Minibinder substitutions against a DUF488 domain-containing protein

Target, a DUF488 domain-containing protein from Alphaproteobacteria: MQIVTIGYEGATPEAFDRALLDAGVEMVVDVRAMAISRRKGFAKTALRERLASHGINYLHLKGLGDPKPGREAARAGDFARFQRIFGAHMRTCEALADLAILKDLVARQIIALVCYEANAAECHRTVVARAVASSCDCEIVHLGLSGGARIERRRADHRAGEGLAAA

Starting binder, 80 residues: QEEEEEATSAQAAEDEPTAQDITAYVWAVVRVLGRGAPSLEPQFLPLIARRFGISPATFDRLKREILRELRREERRRRRQ

Co-folded model of the target and the binder:
Amino acid sequence: MQIVTIGYEGATPEAFDRALLDAGVEMVVDVRAMAISRRKGFAKTALRERLASHGINYLHLKGLGDPKPGREAARAGDFARFQRIFGAHMRTCEALADLAILKDLVARQIIALVCYEANAAECHRTVVARAVASSCDCEIVHLGLSGGARIERRRADHRAGEGLAAA
Amino acid sequence: QEEEEEATSAQAAEDEPTAQDITAYVWAVVRVLGRGAPSLEPQFLPLIARRFGISPATFDRLKREILRELRREERRRRRQ
Repeated sequence: MQIVTIGYEGATPEAFDRALLDAGVEMVVDVRAMAISRRKGFAKTALRERLASHGINYLHLKGLGDPKPGREAARAGDFARFQRIFGAHMRTCEALADLAILKDLVARQIIALVCYEANAAECHRTVVARAVASSCDCEIVHLGLSGGARIERRRADHRAGEGLAAA
Repeated sequence: QEEEEEATSAQAAEDEPTAQDITAYVWAVVRVLGRGAPSLEPQFLPLIARRFGISPATFDRLKREILRELRREERRRRRQ
């Protein structure tokens, strides 16, 4: 199984859509707490309509969004606080319900998680992707807009701690 | 980052759920529950409205469109 992640920071709509198409993405799951953007083409309606023109489906799972205190912590570079806040959020009923939906979608098609940050390591989408991968043999593919992708492999031969390669 | 500072009234309206958003979510839920096709039982409607944070009045206005989209999607998914 495979789950893709992508951020639109610094992207044109064309480059963003190209990356999704080249990766064979069938559905975008929007994991923003609020599906808004001052960047042209990335607010919910514009994004959904453009993806539909490529045959790519759209679903907003706002329960997997980073709450405001978590977003503030990440913006301040306080990633320990971010992890604590978002980790707690992921245990809420709303987040768990949306995570169950996401796990089902990933089992059936190629899903891309979408949020703002270009660097997946700075974004809650990586925590969400790892939560999906913790219950399956799942490859996490972090797309870059300037080419290349980073792959996190979640195999049965990995240690129980879900150790992540420092990269 | 830009989406984190503050939402204007126009940006808040952009985030508001549409019938399309609700239909996609309902289909996703139905599949997790192992059902073959969505059924909009009356008991599901308040839960959907709460999940999307819309008033019951707004949901009632969207209901006809949601039911229409659900039936279209059901036909698409069945070999009829």

The site included a loop around target M34 and I36, the basic residues K44 and R48, and a helical face carrying D98, I101 and D104. All structures and outcomes here were predicted, and none rests on a binding measurement. Each step changed the working design, meaning the best binder so far. Substituted positions are always the binder's, and the residues they touched are the target's.

Step 1. The substitutions were Q to K at position 1, D to N at position 21 and A to V at position 28. In helix 2, D21 had formed salt bridges with target K44 and R48, while A28 grazed L59 and I101; the terminal Q1 just reached Y116. The result was a large predicted loss. The variant could not be placed reliably. Neutralising D21 was a plausible cause, though it was not tested alone.

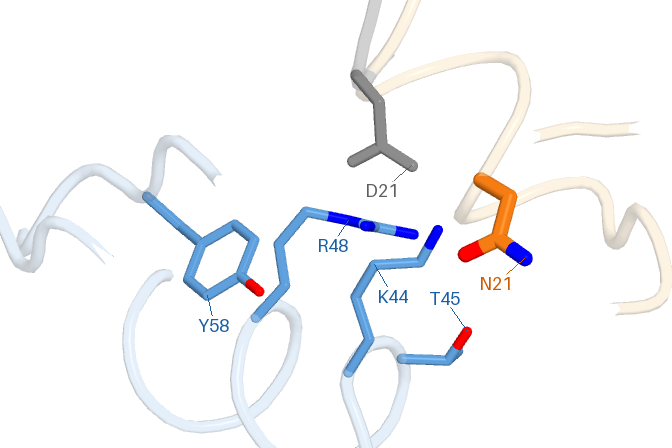
D to N at position 21, laid onto the earlier pose near target K44, T45, R48 and Y58, with the old side chain gray, the new one orange and the target blue. Only one of the repeated predictions is pictured each time, with dashes for its possible hydrogen bonds; the text follows the consensus of the predictions, so the two can differ.

Step 2. E to Q at position 2 and E to H at position 3 accompanied D to N at position 21. In the N-terminal loop, E2 had hydrogen-bonded to target S37 and the backbone of R38 and R39, and both glutamates lay against Y116. Another large predicted loss followed, with no dependable pose. Removing acids that faced basic parts of the target may have been responsible.

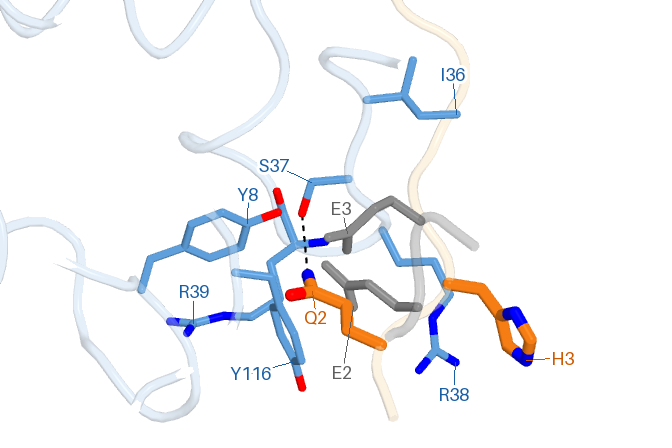
E to Q at position 2 and E to H at position 3, near target S37, R38, R39 and Y116.

Step 3. This step combined E to Q at position 14, D to W at position 21 and R to V at position 31. E14, in helix 1, had hydrogen-bonded to target T45, D21 had bridged K44 and R48, and R31 sat against the like-charged R108. The predicted loss was large, and the binding mode uncertain. Every variant lacking D21 had fared this way, which suggested that its charge mattered, although other changes always came with it.

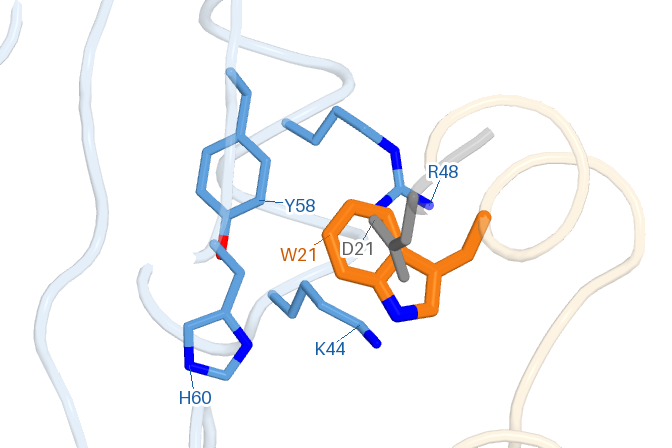
D to W at position 21, laid onto the earlier pose near target K44, R48, Y58 and H60.

Step 4. The changes were A to L at position 7, E to D at position 14 and A to K at position 28. A7 had brushed target M34 and I36, E14 had bonded to T45, and A28 lay near L59 and I101. They brought a large predicted loss and left no trustworthy complex. As in step 1, a bigger residue at position 28 may have crowded a hydrophobic spot, but its effect could not be separated.

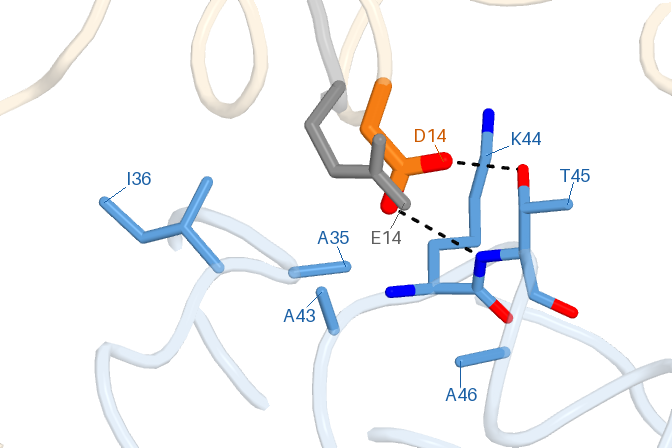
E to D at position 14, near target A43, K44 and T45.

Step 5. The only substitution was F to L at position 52, in helix 3, where the phenylalanine had no lasting target contact. It gave a predicted gain and was carried forward. The leucine did not touch the target either. Elsewhere, binder E14 added contacts with target I36 and K44, binder Y25 settled against D98, and binder R31 moved away from R108. The benefit was probably indirect, perhaps from repacking within the binder.

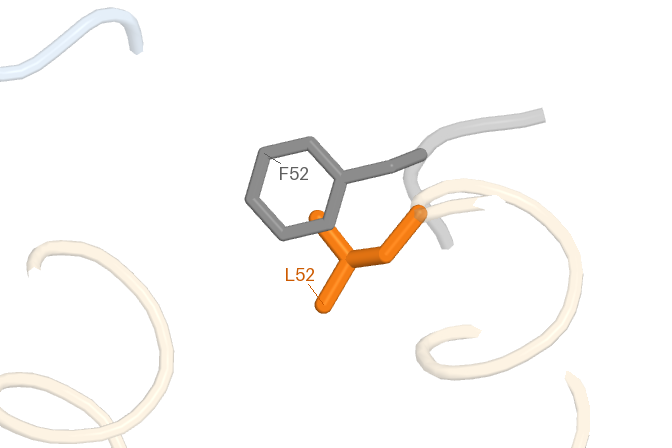
F to L at position 52, with no target residue near enough to draw.

Step 6. E to R at position 16, Q to A at position 20 and V to L at position 32 were made together. The backbone of loop residue E16 had bonded to target K44; in helix 2, Q20 had hydrogen-bonded to R48 and V32 rested on I101 and D104. A predicted gain put all three into the working design. R16 kept the backbone bond, A20 stayed against R48 without a hydrogen bond, and L32 also reached A100. The longer leucine may have covered this hydrophobic patch better, though no substitution could be credited individually.

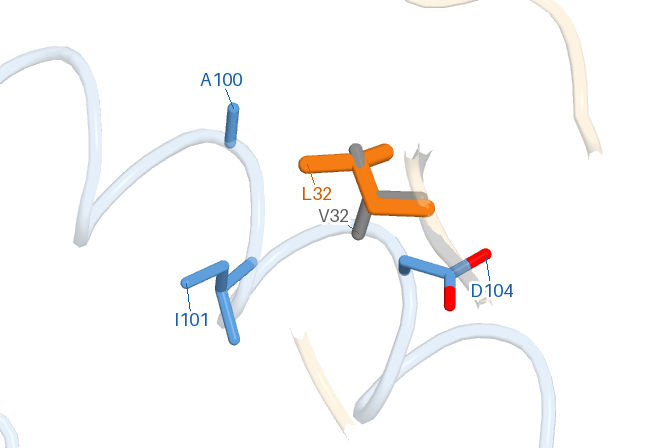
V to L at position 32, near target A100, I101 and D104.

Step 7. D to N at position 15 altered a helix 1 residue that had touched target M34, hydrogen-bonded with A35 and K44, and formed a salt bridge with K62. This was a predicted loss. N15 kept the hydrogen bonds and reached I36, but the salt bridge vanished, as did binder E14's contact with I36. Since the two side chains are similar in shape, the missing charge probably contributed.

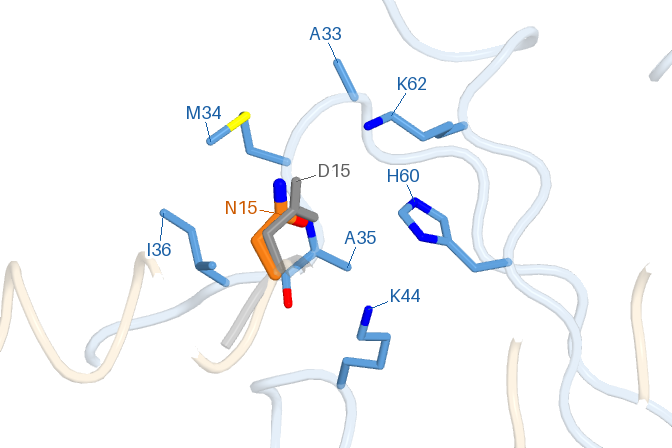
D to N at position 15, near target M34, A35, K44 and K62.

Step 8. F to D at position 44 replaced a helix 3 ring that had rested on target C93 and A97. The prediction was a loss. The aspartate made no lasting contact, and binder R51 came away from target K62. A short, charged side chain was presumably a poor cover for this nonpolar surface.

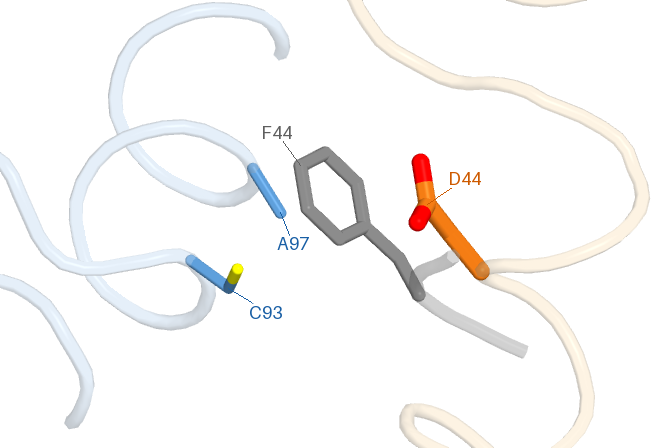
F to D at position 44, near target C93 and A97.

Step 9. The substitutions were Q to Y at position 1, E to G at position 3 and L to A at position 40. Q1 had contacted target E117, E3 had touched Y116, and L40, in helix 3, lay on A97. Together they produced a large predicted loss. Y1 lay against R75, while G3 and A40 had no stable partners. Binder R35 and R51 also lost their packing against target R108 and K62, respectively. No single cause stood out.

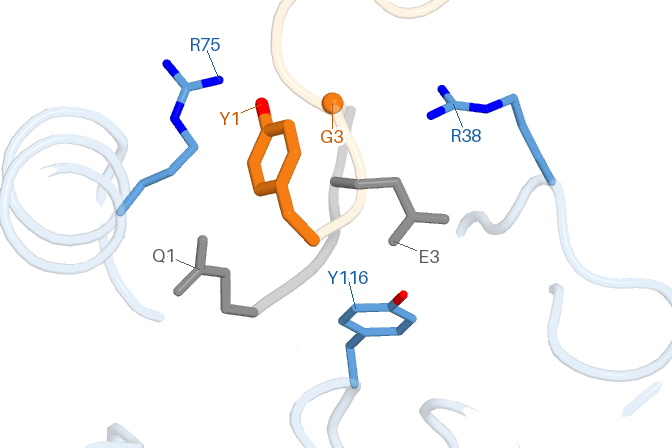
Q to Y at position 1 and E to G at position 3, with the old binder laid onto the new pose near target R38, R75 and Y116.

Step 10. E to D at position 4, R to Q at position 31 and D to R at position 60 came next. E4 and the helix 4 residue D60 had no regular partners, and R31 only skimmed target D104. The set was a predicted gain and was kept. D4 grazed R71, Q31 still skimmed D104, and R60 stayed clear of the target. Binder F44 now reached I101, while binder E3, Y25 and L40 lost packing against Y116, D98 and A97, respectively. These shifts did not clearly explain the gain.

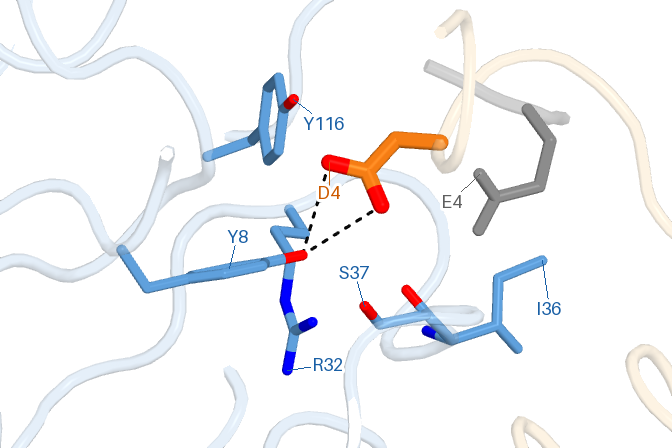
E to D at position 4, with the old binder laid onto the new pose near target I36, S37 and Y116.

Step 11. F to Y at position 44 added a hydroxyl to the ring lying on target A97 and I101. The prediction was essentially unchanged, so phenylalanine stayed. Y44 kept both contacts and hydrogen-bonded to the A97 backbone. Taken with step 8, this suggested that the ring's packing mattered more than an extra polar bond.

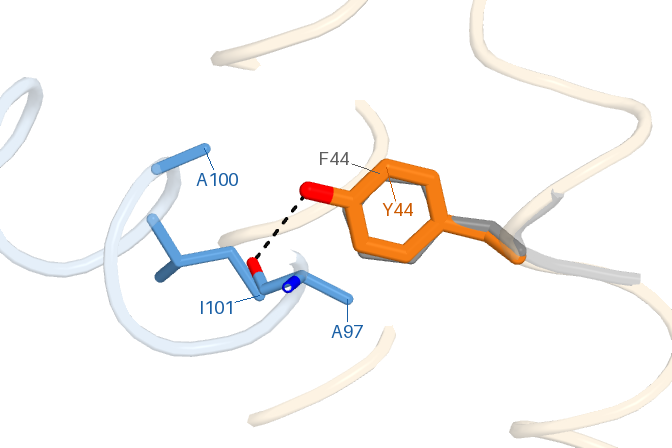
F to Y at position 44, near target A97, A100 and I101.

Step 12. This variant had A to P at position 7, D to N at position 15 and R to Q at position 77. A7 had rested on target M34, D15 had paired with K62, and R77, in helix 4, had no partner. With no clear predicted gain or loss, the working design stood. P7 lightly touched M34 and I36, Q77 made no contact, and N15 again traded the salt bridge for contact with I36. That bridge was apparently dispensable here, or its loss was offset.

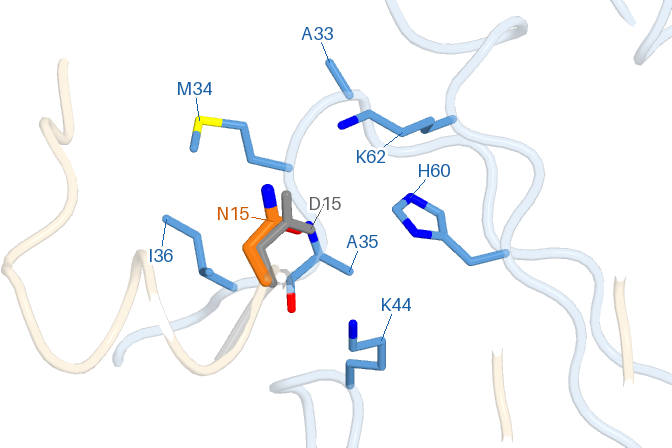
D to N at position 15, near target M34, I36, K44 and K62.

Step 13. D to N at position 15 was joined by A to V at position 37, in a loop, and P to E at position 46, in helix 3. Of these, only D15 had engaged the target, including its bridge to K62. A large loss was predicted. N15 behaved as before, and V37 and E46 found no partners, but binder F44 left target I101 and binder R51 left K62. Given step 12, the other two substitutions may have disturbed how helix 3 sat.

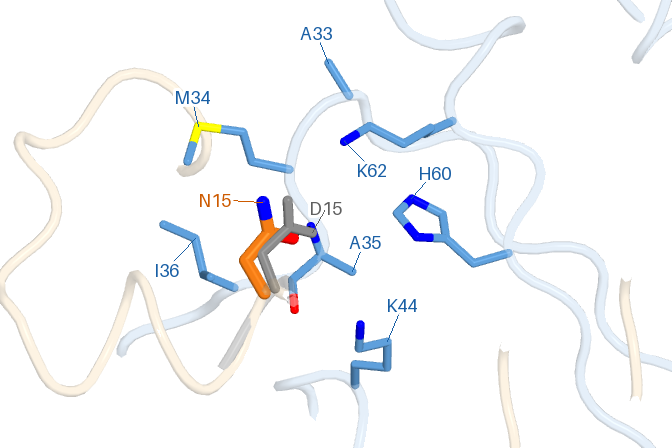
D to N at position 15, with target A35, I36, K44 and K62 among its neighbours.

Step 14. E to P at position 3 and E to R at position 14 were combined with D to P at position 4. E3 had no stable partner, D4 grazed target R71, and E14 touched I36 and A43 and hydrogen-bonded with K44 and T45. The predicted outcome was level, and nothing was adopted. P3 and P4 lay against Y116 and R75, while R14 only brushed I36 and K44. Either E14's bonds contributed little or the new N-terminal contacts compensated.

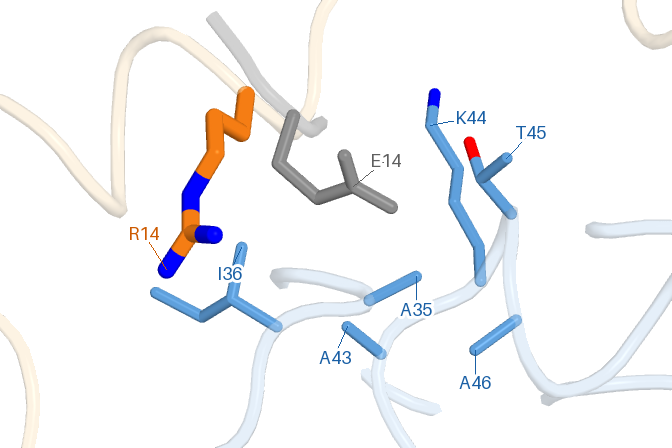
E to R at position 14, near target I36, A43, K44 and T45.

Step 15. The substitutions were E to L at position 3, D to G at position 15 and F to G at position 44. E3 had been free, D15 had engaged target M34, A35, K44 and K62, and F44 had covered A97 and I101. The outcome was a large predicted loss. The binder shifted: L3 met R38, G15 kept only a faint contact with M34, G44 had none, and binder E14 left A43 and T45. Stripping side chains from two separate patches, with glycines that can loosen helices, was the likely reason.

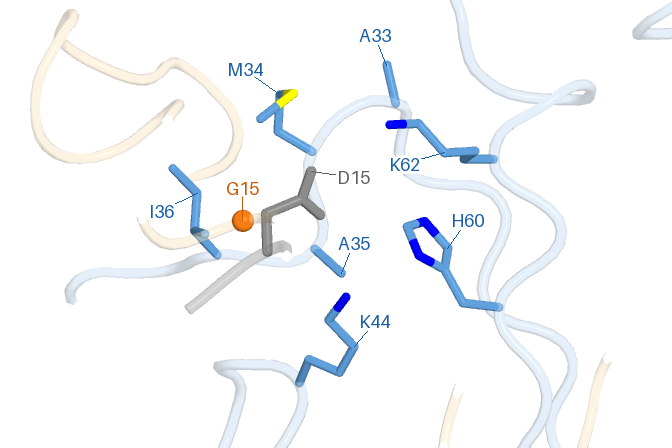
D to G at position 15, near target M34, A35, K44 and K62.

The best design was the one from step 10, which included the substitutions of steps 5 and 6. It was a large predicted gain over the start, with a confidently modelled interface.

Final binder: QEEDEEATSAQAAEDRPTAADITAYVWAVVQLLGRGAPSLEPQFLPLIARRLGISPATFRRLKREILRELRREERRRRRQ

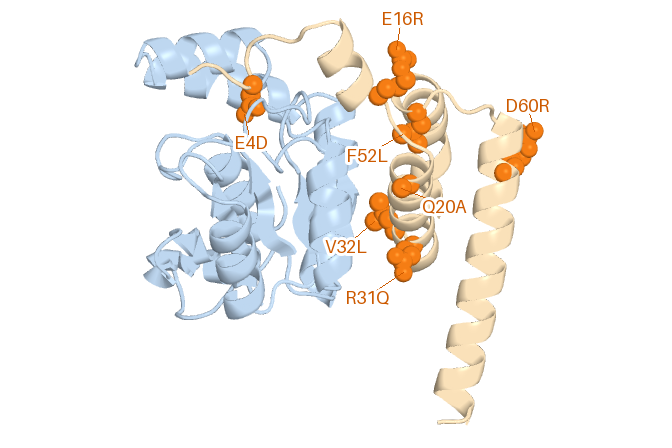
The final complex, with the target pale blue, the binder pale orange and the side chains that differ from the start as orange spheres.

The predictions favored a binder that met the target's basic residues with aspartates: D21 against K44 and R48, and, less strictly, D15 against K62. On the target's helical face they favored nonpolar bulk, with an aromatic ring at binder position 44 over A97 and I101 and, more tentatively, leucine at position 32 over A100 and I101. Binder Y25 lay on target L59, L61 and I101, and binder R35 and R51 paired with D104 and D98, but these three were never varied. Away from the interface, leucine was preferred to phenylalanine at position 52.

The predictions argued against an acid at position 44. On the weaker evidence of combined substitutions, they also disfavored removing the charge at 21, enlarging A28, and placing glycine at 15 and 44.